Our target has this sequence: MDTISIIGLNDTGAHAARQLLACQPDCDITVYDRDPLRGEAFRGQATLAGSPAEALRESRLIVLALSDPHEIDRVLRRYSDGDVTVTLRGKQVLDLCPHAGDWGRQLAHAIRAAGADYRPSTARELPGLIAGAVSARSP

And we start from this 116-residue nanobody: QLQLVESGGGLVQAGGSLRLSCTASGSTNNMGWFRQGPGKEREFVAYIFRIDGETYYADSVKGRFTISRDNAKNTLYLQMNSLKSEDTAVYYCAAQIFDGRRSFVWGKGTRVTVSS

Predicted complex (target, then binder):
């Protein structure tokens, strides 16, 4: 049983969550947003995480849908464009709101240094990427 | 306890239409159709959310298939138009149950064969 966490429920994140709920019935889905009203739309369908740390603990597959750099840093406990201080060992991070330029490249490097695979993605690509990731985990 | 019974499958010529039905023995949350073609893994076809009726489709069936449901009859439908040989598969109904969790029940499937 695979588990997927979606962190950020803006329009992009909410759409991605509904797509995954539709196309991945065998996966447990956890959602988190700092606005709890956004999470309430998924009650009874997904696990509602109360914090970013809970969402990160629940799954190896992490879908980031956060456009605000300050929120991304808060989720990853990243200080002043520095290292990610939460452990991401063995995780795969699919970023639906990737940032261009040096900040984005430094974020990708910091996530990889913390032990995760990092991939900028789109919501449209997500069902194919998740299906591939689930299959690749089989021994 | 919840049971799903699909019907409406059969043999049809390419370009034809079929309507699949799935009757549930009780109330369900979200519901969907999945299919497994010969030598292939089971794949998503279409899904409908109970609360707002919003629908999602696989790219391969968009514009040709329409999912709908009748909550009073506990029945899910799949209208399949412009059928192609690659639509040949066993079609499965899936329903999320009301248990406070994301639990699904599956039907036994109905076979659709599209001949050229």
């Amino acid at each position: 049983m695979d588990t997927i966490s979606i962190i950020g429920l803006n329009d992009t994140g909410a759409h991605a969550a509904r797509q995954l709920l539709a196309c991945q019935p065998d996966c447990d889905i956890t959602v988190y947003d700092r606005d709890p009203l956004r999470g309430e739309a998924f009650r009874g369908q997904a696990t509602l995480a109360g914090s970013p740390a809970e969402a990160l603990r629940e799954s190896r597959l992490i879908v980031l849908a956060l456009s605000d750099p300050h929120e991304i840093d808060r989720v990853l406990r990243r200080y002043s464009d520095g290292d990610v201080t939460v452990t991401l060992r063995g995780k795969q991070v699919l970023d639906l709101c990737p940032h261009a330029g040096d900040w984005g490249r430094q974020l990708a490097h910091a996530i990889r240094a913390a032990g995760a695979d990092y991939r900028p993605s789109t919501a449209r690509e997500l069902p194919g990427l998740i299906a591939g990731a689930v299959s690749a985990r089989s021994p | 306890q919840l049971q799903l019974v699909e019907s409406g499958g059969g043999l049809v010529q390419a370009g034809g239409s079929l309507r699949l039905s799935c009757t549930a023995s009780g109330s369900t949350n979200n519901m969907g159709w999945f299919r497994q073609g010969p030598g292939k893994e089971r794949e998503f076809v279409a899904y409908i959310f109970r609360i707002d009726g919003e629908t999602y489709y696989a790219d391969s069936v968009k514009g040709r298939f329409t999912i709908s449901r009748d909550n009073a009859k506990n029945t899910l439908y799949l209208q399949m138009n412009s059928l192609k040989s690659e639509d040949t598969a066993v079609y499965y109904c899936a329903a999320q149950i009301f248990d406070g969790r994301r639990s699904f029940v599956w039907g036994k499937g109905t076979r659709v064969t599209v001949s050229s």

The target is a Bordetella protein containing a 6-phosphogluconate dehydrogenase NADP-binding domain. Think of the site in three parts: a helix running through His15 to Cys23, a loop around Pro25 that leads into a strand at Asp28, and a second loop from Gly44 to Thr47. We number each chain sequentially, without an antibody numbering scheme.

At the outset, the binder covers the helix with Phe44, Tyr47, Phe49 and Tyr56, while its Asp52 and Glu54 pair with target Arg18. Binder Phe34, Phe104 and Trp106 gather around target Pro25, and binder Asn30 and Gln96 hydrogen-bond to the second loop.

All the structures and binding effects here are computed predictions; none has been measured. Every change is in the binder, and we compare each variant with the working design, the best one so far.

## Design 1

We begin with p.Ile51Asp + p.Phe104Leu, and get a predicted gain. Ile51, in the binder's CDR2 loop, has no lasting contact, whereas aspartate brings a negative charge and forms a salt bridge with target Arg18. In CDR3, leucine rests against target Pro25 as phenylalanine did.

Nearby, binder Phe98 settles onto target Gly44, Gln45 and Ala46, while binder Arg102 lets go of Pro25. Either change could be responsible for the gain, and both go into the working design.

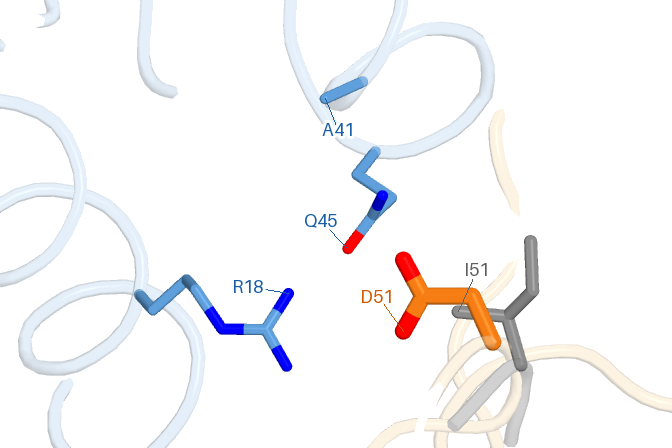
The p.Ile51Asp change beside target Arg18, Ala41 and Gln45, with the old side chain gray, the new one orange and target residues blue. Each close-up shows one of several predicted models, with close polar atoms joined by dashes; some don't hold up in repeat predictions, and the text doesn't count them.

## Design 2

Next comes p.Asp52Glu, a large predicted loss. Asp52 makes a salt bridge with target Arg18, and glutamate keeps the charge while adding just one methylene group. Yet the binder can no longer be placed reliably on the target. The likely lesson is that reach and geometry matter here as well as charge. We keep aspartate.

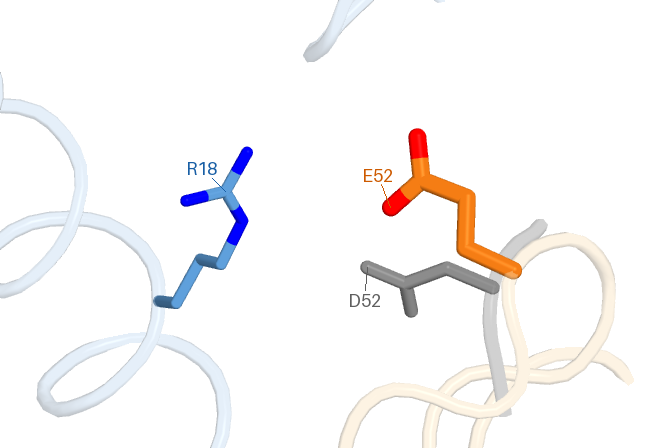
The p.Asp52Glu change next to target Arg18.

## Design 3

With p.Gly100Thr + p.Arg101Thr, the design ranks far worse. In the working design, these CDR3 residues sit at the edge of the site, Gly100 grazing target Thr47 and Arg101 lying against target Met1. The variant has no trustworthy bound arrangement to inspect. Adjacent branched threonines may restrict a turn that glycine allows, but we cannot separate that from the loss of arginine. Neither change stays.

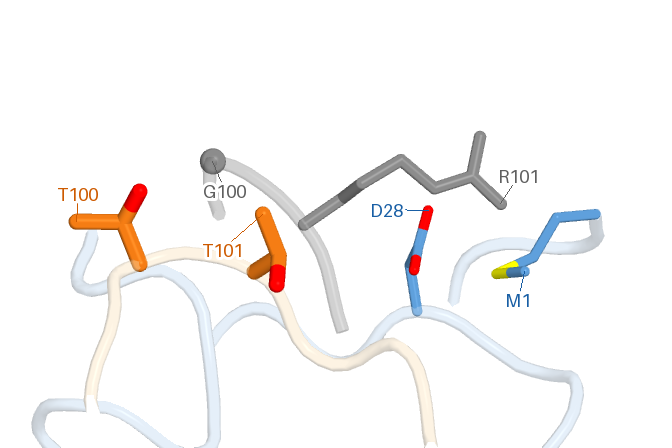
The p.Gly100Thr + p.Arg101Thr changes, with target Met1 and Asp28.

## Design 4

Now take p.Asp51Tyr + p.Phe98Gln. This is a much poorer predicted binder, and we set it aside. Tyrosine removes the charge that paired with target Arg18. Glutamine puts a flexible, polar side chain where a flat ring covered target Gly44, Gln45 and Ala46. The modelled complex becomes uncertain, plausibly because the hold on the helix and the hold on the second loop are disturbed together.

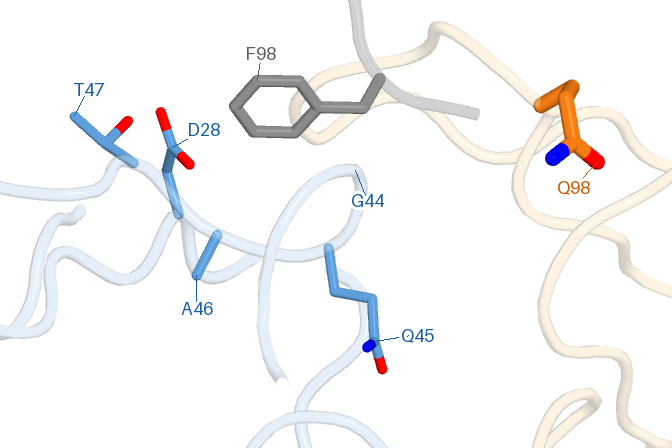
The p.Phe98Gln change, overlaid on the earlier design's pose, near target Asp28 and Gly44 to Thr47.

## Design 5

What about p.Phe49Lys + p.Arg102His? The predicted effect is strongly negative. Phe49 normally lies against Arg18 and Leu21 on the target helix, so lysine would bring a positive charge up to another positive charge and a hydrophobic side chain.

Binder Arg102 also touches Leu21, and it hydrogen-bonds to the target backbone at Leu21, Gln24 and Cys27. Histidine is probably too short to span those groups. No convincing complex emerges, either change could be the cause, and the working design stands.

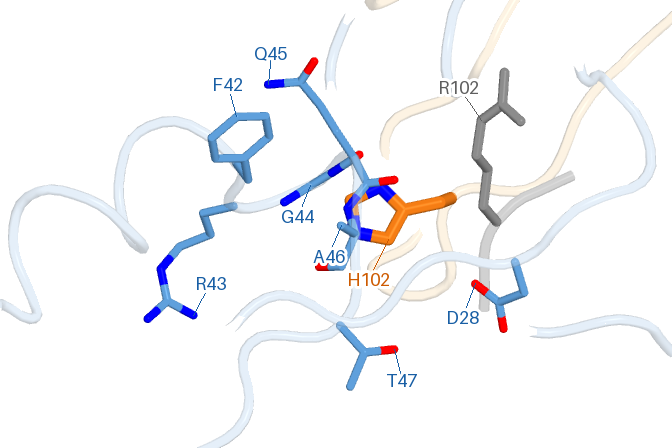
The p.Arg102His change, superimposed on the earlier design's pose, with target Asp28 and Phe42 to Thr47.

## Design 6

Here we have p.Phe98Trp alone, and it ranks better. Tryptophan lies on the same target residues as phenylalanine: Gly44, Gln45 and Ala46. Glycine and alanine leave the backbone accessible, so a broader ring may simply cover this loop more fully.

Elsewhere, binder Tyr56 gains a hydrogen bond to target His15, and binder Arg102 loses a backbone hydrogen bond to target Asp28. Trp98 joins the working design, alongside Asp51 and Leu104.

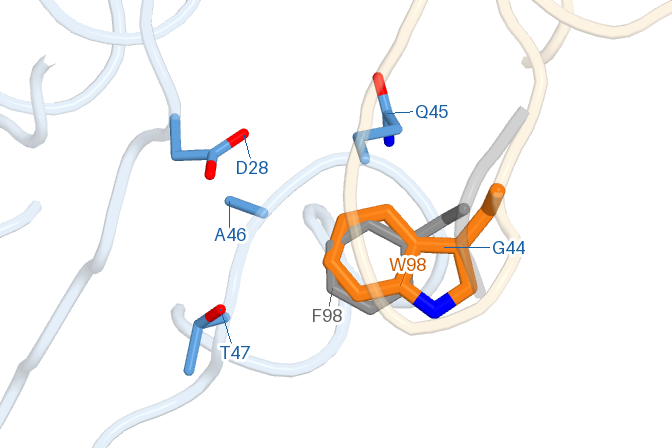
The p.Phe98Trp change, with target Gly44, Gln45, Ala46, Thr47 and Asp28.

## Design 7

The pair p.Phe49Arg + p.Asp51Ser makes the nanobody far less likely to bind, by the model. We give up the ring against target Arg18 and Leu21, along with Asp51's salt bridge to Arg18, and no dependable placement remains. Notice the charges: an acid leaves and a base arrives, both beside a target arginine. Repulsion is a reasonable inference, as with lysine at 49, though neither substitution is tested alone. We drop the pair.

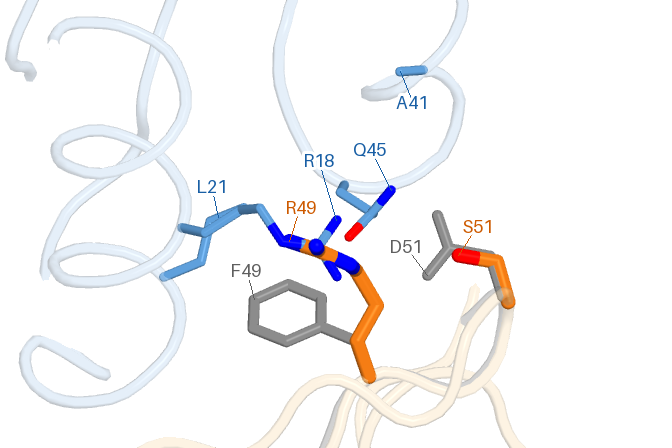
The p.Phe49Arg + p.Asp51Ser changes, overlaid on the earlier design's pose, near target Arg18, Leu21, Ala41 and Gln45.

## Design 8

Back in CDR3, p.Gln96Asn gives a predicted loss. Glutamine hydrogen-bonds to the backbone of target Gly44. Asparagine carries the same amide on a shorter arm, and bonds to the backbone of target Pro25 instead.

Binder Tyr47 also picks up a hydrogen bond to the backbone of target Leu21, and binder Arg102 regains its contacts with Pro25. So new contacts need not mean a better design. The link to the second loop seems to be worth more, and Gln96 stays.

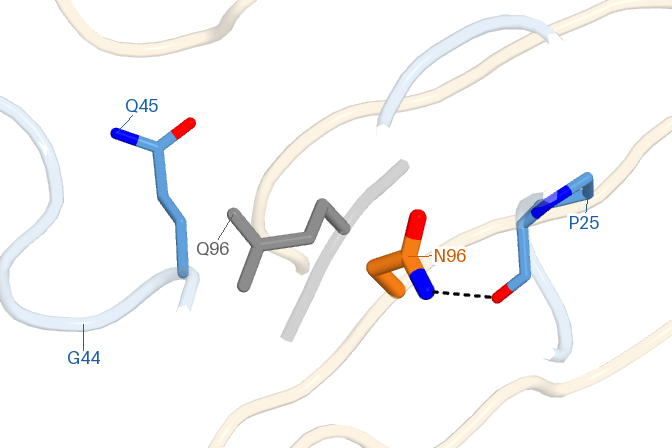
The p.Gln96Asn change among target Pro25, Gly44 and Gln45.

## Design 9

Over in CDR1, p.Asn29Tyr leaves the prediction about the same. Asparagine only brushes target Gly44 and Gln45, while the larger tyrosine leans on Gln45. There appears to be room for a ring at this rim of the interface, but little reward for one. The working design keeps Asn29.

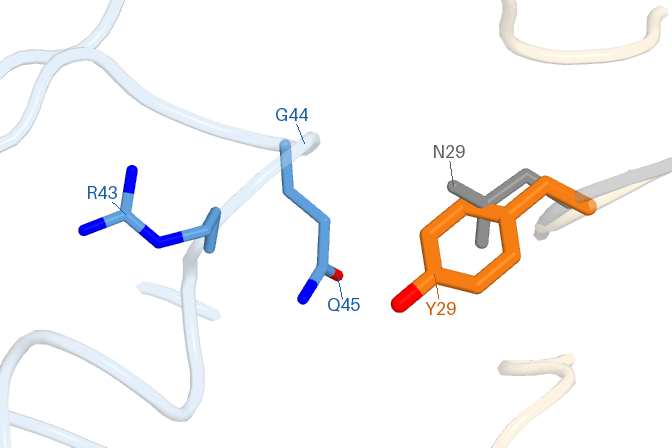
The p.Asn29Tyr change beside target Arg43, Gly44 and Gln45.

## Design 10

Now consider p.Trp98Phe + p.Leu104Tyr, which ranks far worse. Tyr104 keeps leucine's contact with target Pro25 and adds a hydrogen bond to the backbone of target Leu21. But where tryptophan covered the second loop, Phe98 finds no stable contact. Binder Gln96 shifts its hydrogen bond from the backbone of target Gly44 to that of Gln45, a residue that binder Arg102 now touches too.

Remember that Phe98 does reach this loop when position 104 is leucine. That suggests the two positions influence each other, with the smaller ring losing its seat in this combination. We take neither change.

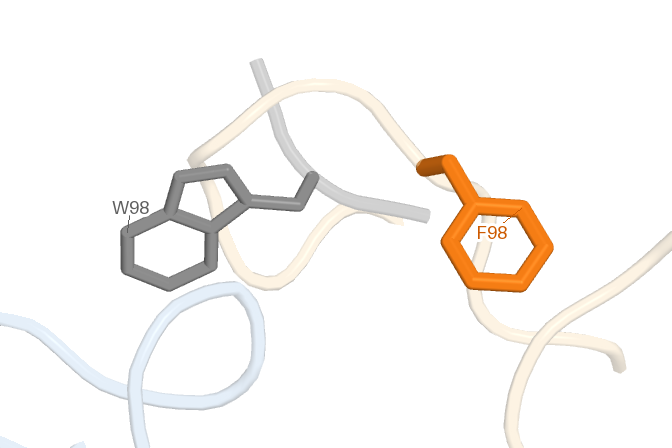
The p.Trp98Phe change, with the old binder laid onto the new pose and no target residue near enough to draw.

## Design 11

For p.Asn30Met + p.Phe49Pro, we see a large predicted loss. Methionine lacks the amide of Asn30, which hydrogen-bonds to target Gln45. Proline removes the aromatic surface against target Arg18 and Leu21, and may also distort the start of CDR2. With the binder's position unresolved, we cannot divide the blame, and both changes are left behind.

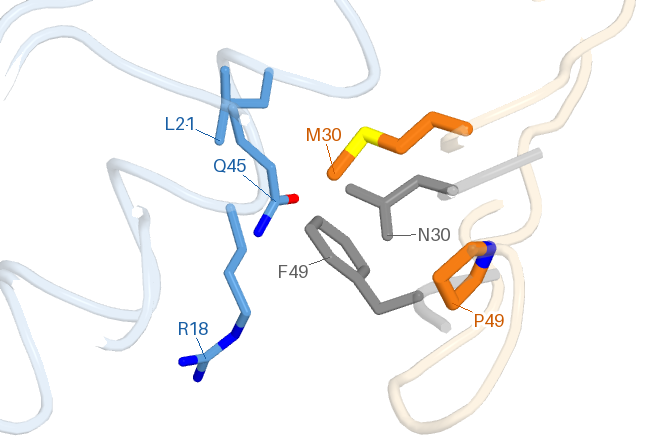
The p.Asn30Met + p.Phe49Pro changes, with target Arg18, Leu21 and Gln45.

## Design 12

The predicted effect of p.Arg101Gln is roughly neutral. In the current working design, Arg101 forms a salt bridge with target Asp28, and glutamine makes no persistent contact in its place. Why so little cost? A salt bridge at the edge of an interface competes with water and may contribute little overall. With nothing gained, we keep arginine.

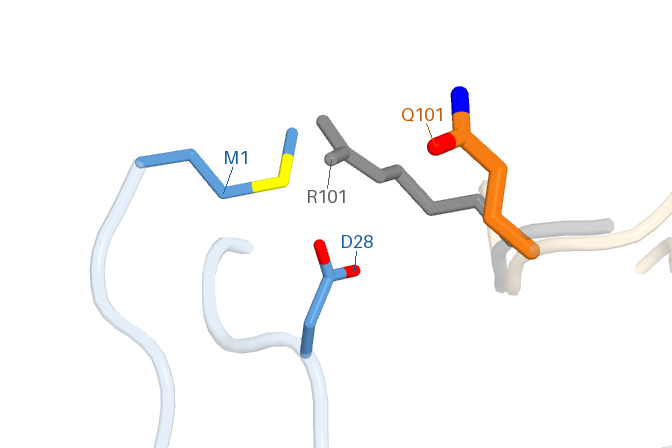
The p.Arg101Gln change near target Met1 and Asp28.

## Design 13

Combining p.Tyr56Asp + p.Arg102Ser produces a far poorer predicted binder. Tyr56 lies along the target helix, across His15, Arg18, Gln19 and Ala22, and hydrogen-bonds to His15. Aspartate might seem a good partner for Arg18, but it cannot supply that broad surface. Serine, meanwhile, lacks Arg102's reach to the target backbone. The model finds no reliable fit, perhaps for both reasons, and the working design is unchanged.

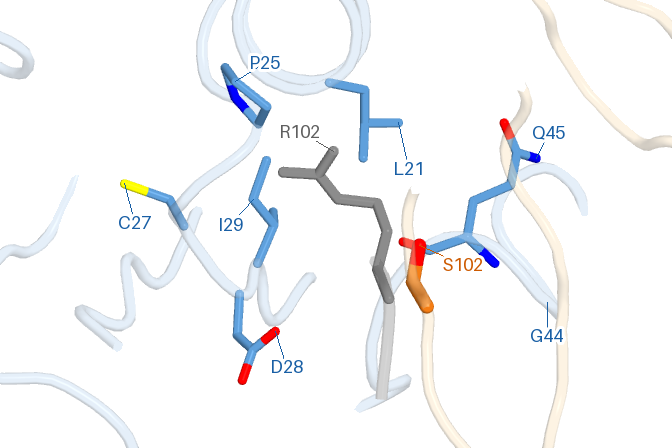
The p.Arg102Ser change, placed on the earlier design's pose, with target residues including Leu21, Pro25 and Cys27.

## Design 14

With p.Asn30Tyr + p.Arg102Gln, binding is much less likely, by the model. A bulky ring replaces the small amide that bonds to target Gln45. Glutamine can donate hydrogen bonds, but it lacks the long, charged side chain that arginine offers the backbone of target Leu21, Gln24 and Cys27. The bound arrangement is again uncertain, and we keep neither change.

Every replacement of Arg102 so far has fared badly. That points to an important role, although each came with a second change.

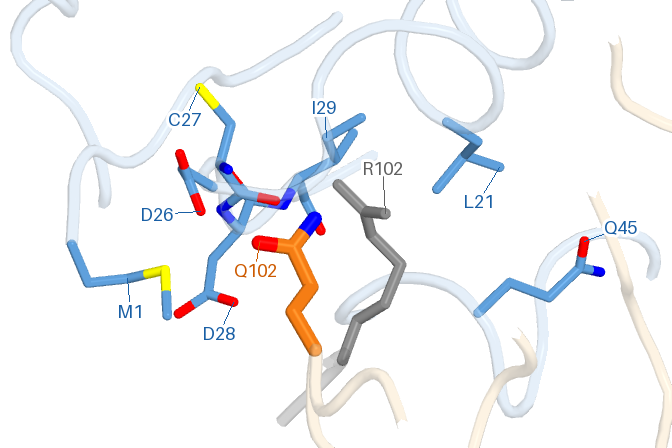
The p.Arg102Gln change, overlaid on the earlier design's pose, with target residues including Leu21, Cys27 and Asp28.

## Design 15

We turn to p.Asp51Ile + p.Leu104Tyr, and the predicted effect is positive. Isoleucine gives up the salt bridge and only skims target Arg18. Tyrosine preserves the contact with target Pro25 and adds a hydrogen bond to the backbone of target Leu21, something leucine's side chain cannot do. Binder Arg102 also comes to rest against target Gln45.

We saw the same tyrosine contacts in design 10, with the opposite outcome. There its companions were Asp51 and Phe98, and here they are Ile51 and Trp98. Any benefit from tyrosine therefore seems to depend on its setting, and we cannot credit it alone. Both changes are carried forward.

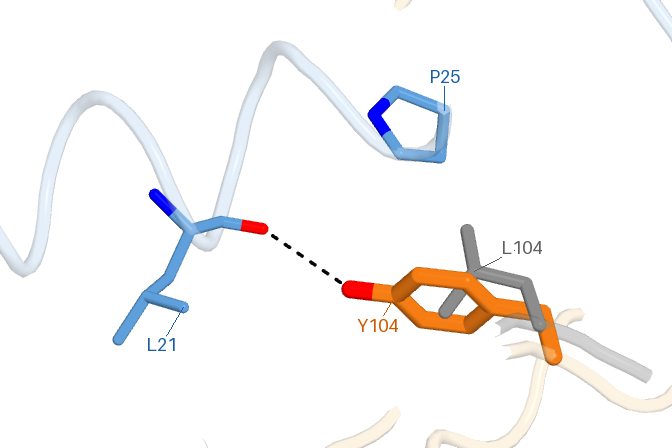
The p.Leu104Tyr change beside target Leu21 and Pro25.

## What the predictions favor

Design 15 is our best overall, with this sequence: QLQLVESGGGLVQAGGSLRLSCTASGSTNNMGWFRQGPGKEREFVAYIFRIDGETYYADSVKGRFTISRDNAKNTLYLQMNSLKSEDTAVYYCAAQIWDGRRSYVWGKGTRVTVSS

It ranks far better than the start, and its interface is predicted with confidence. Since position 51 is isoleucine again, the net difference is p.Phe98Trp + p.Phe104Tyr.

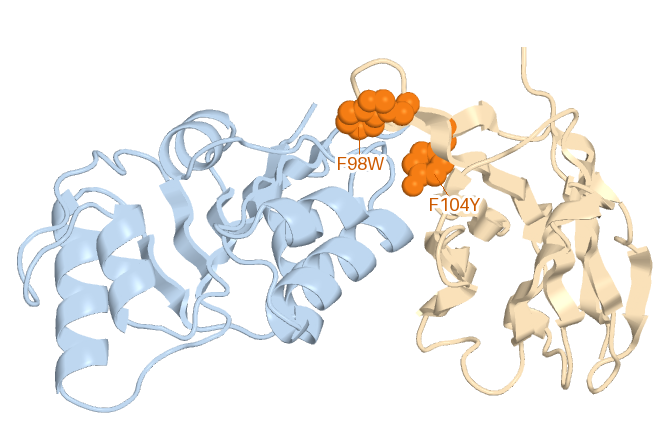
The whole final complex, with the target pale blue, the binder pale orange and the side chains that differ from the start as orange spheres.

So what does this target want? Along its helix, the predictions favor aromatic cover from binder Phe49 and Tyr56, supported by Phe44 and Tyr47. Target Arg18 is met by the binder's acidic Asp52 and Glu54, with the shorter acid preferred at 52. A further acid at 51 is dispensable.

Around target Pro25, the best design offers the rings of Phe34, Tyr104 and Trp106. Binder Arg102 reaches the neighboring target backbone, and binder Arg42 pairs with target Asp26. On the second loop, the predictions favor a broad tryptophan at binder position 98 and glutamine's reach at 96, with Asn30 bonding to target Gln45. Binder positions 29 and 101 each tolerate the single change tried.

The predictions argue against positive charge or proline at 49, paired threonines at 100 and 101, and shorter side chains at 56 and 102, though all that evidence comes from combined changes. They also warn against pairing Phe98 with Tyr104. And at 52 and 96, preserve side-chain length as well as chemistry, because a single methylene is enough to cause a predicted loss.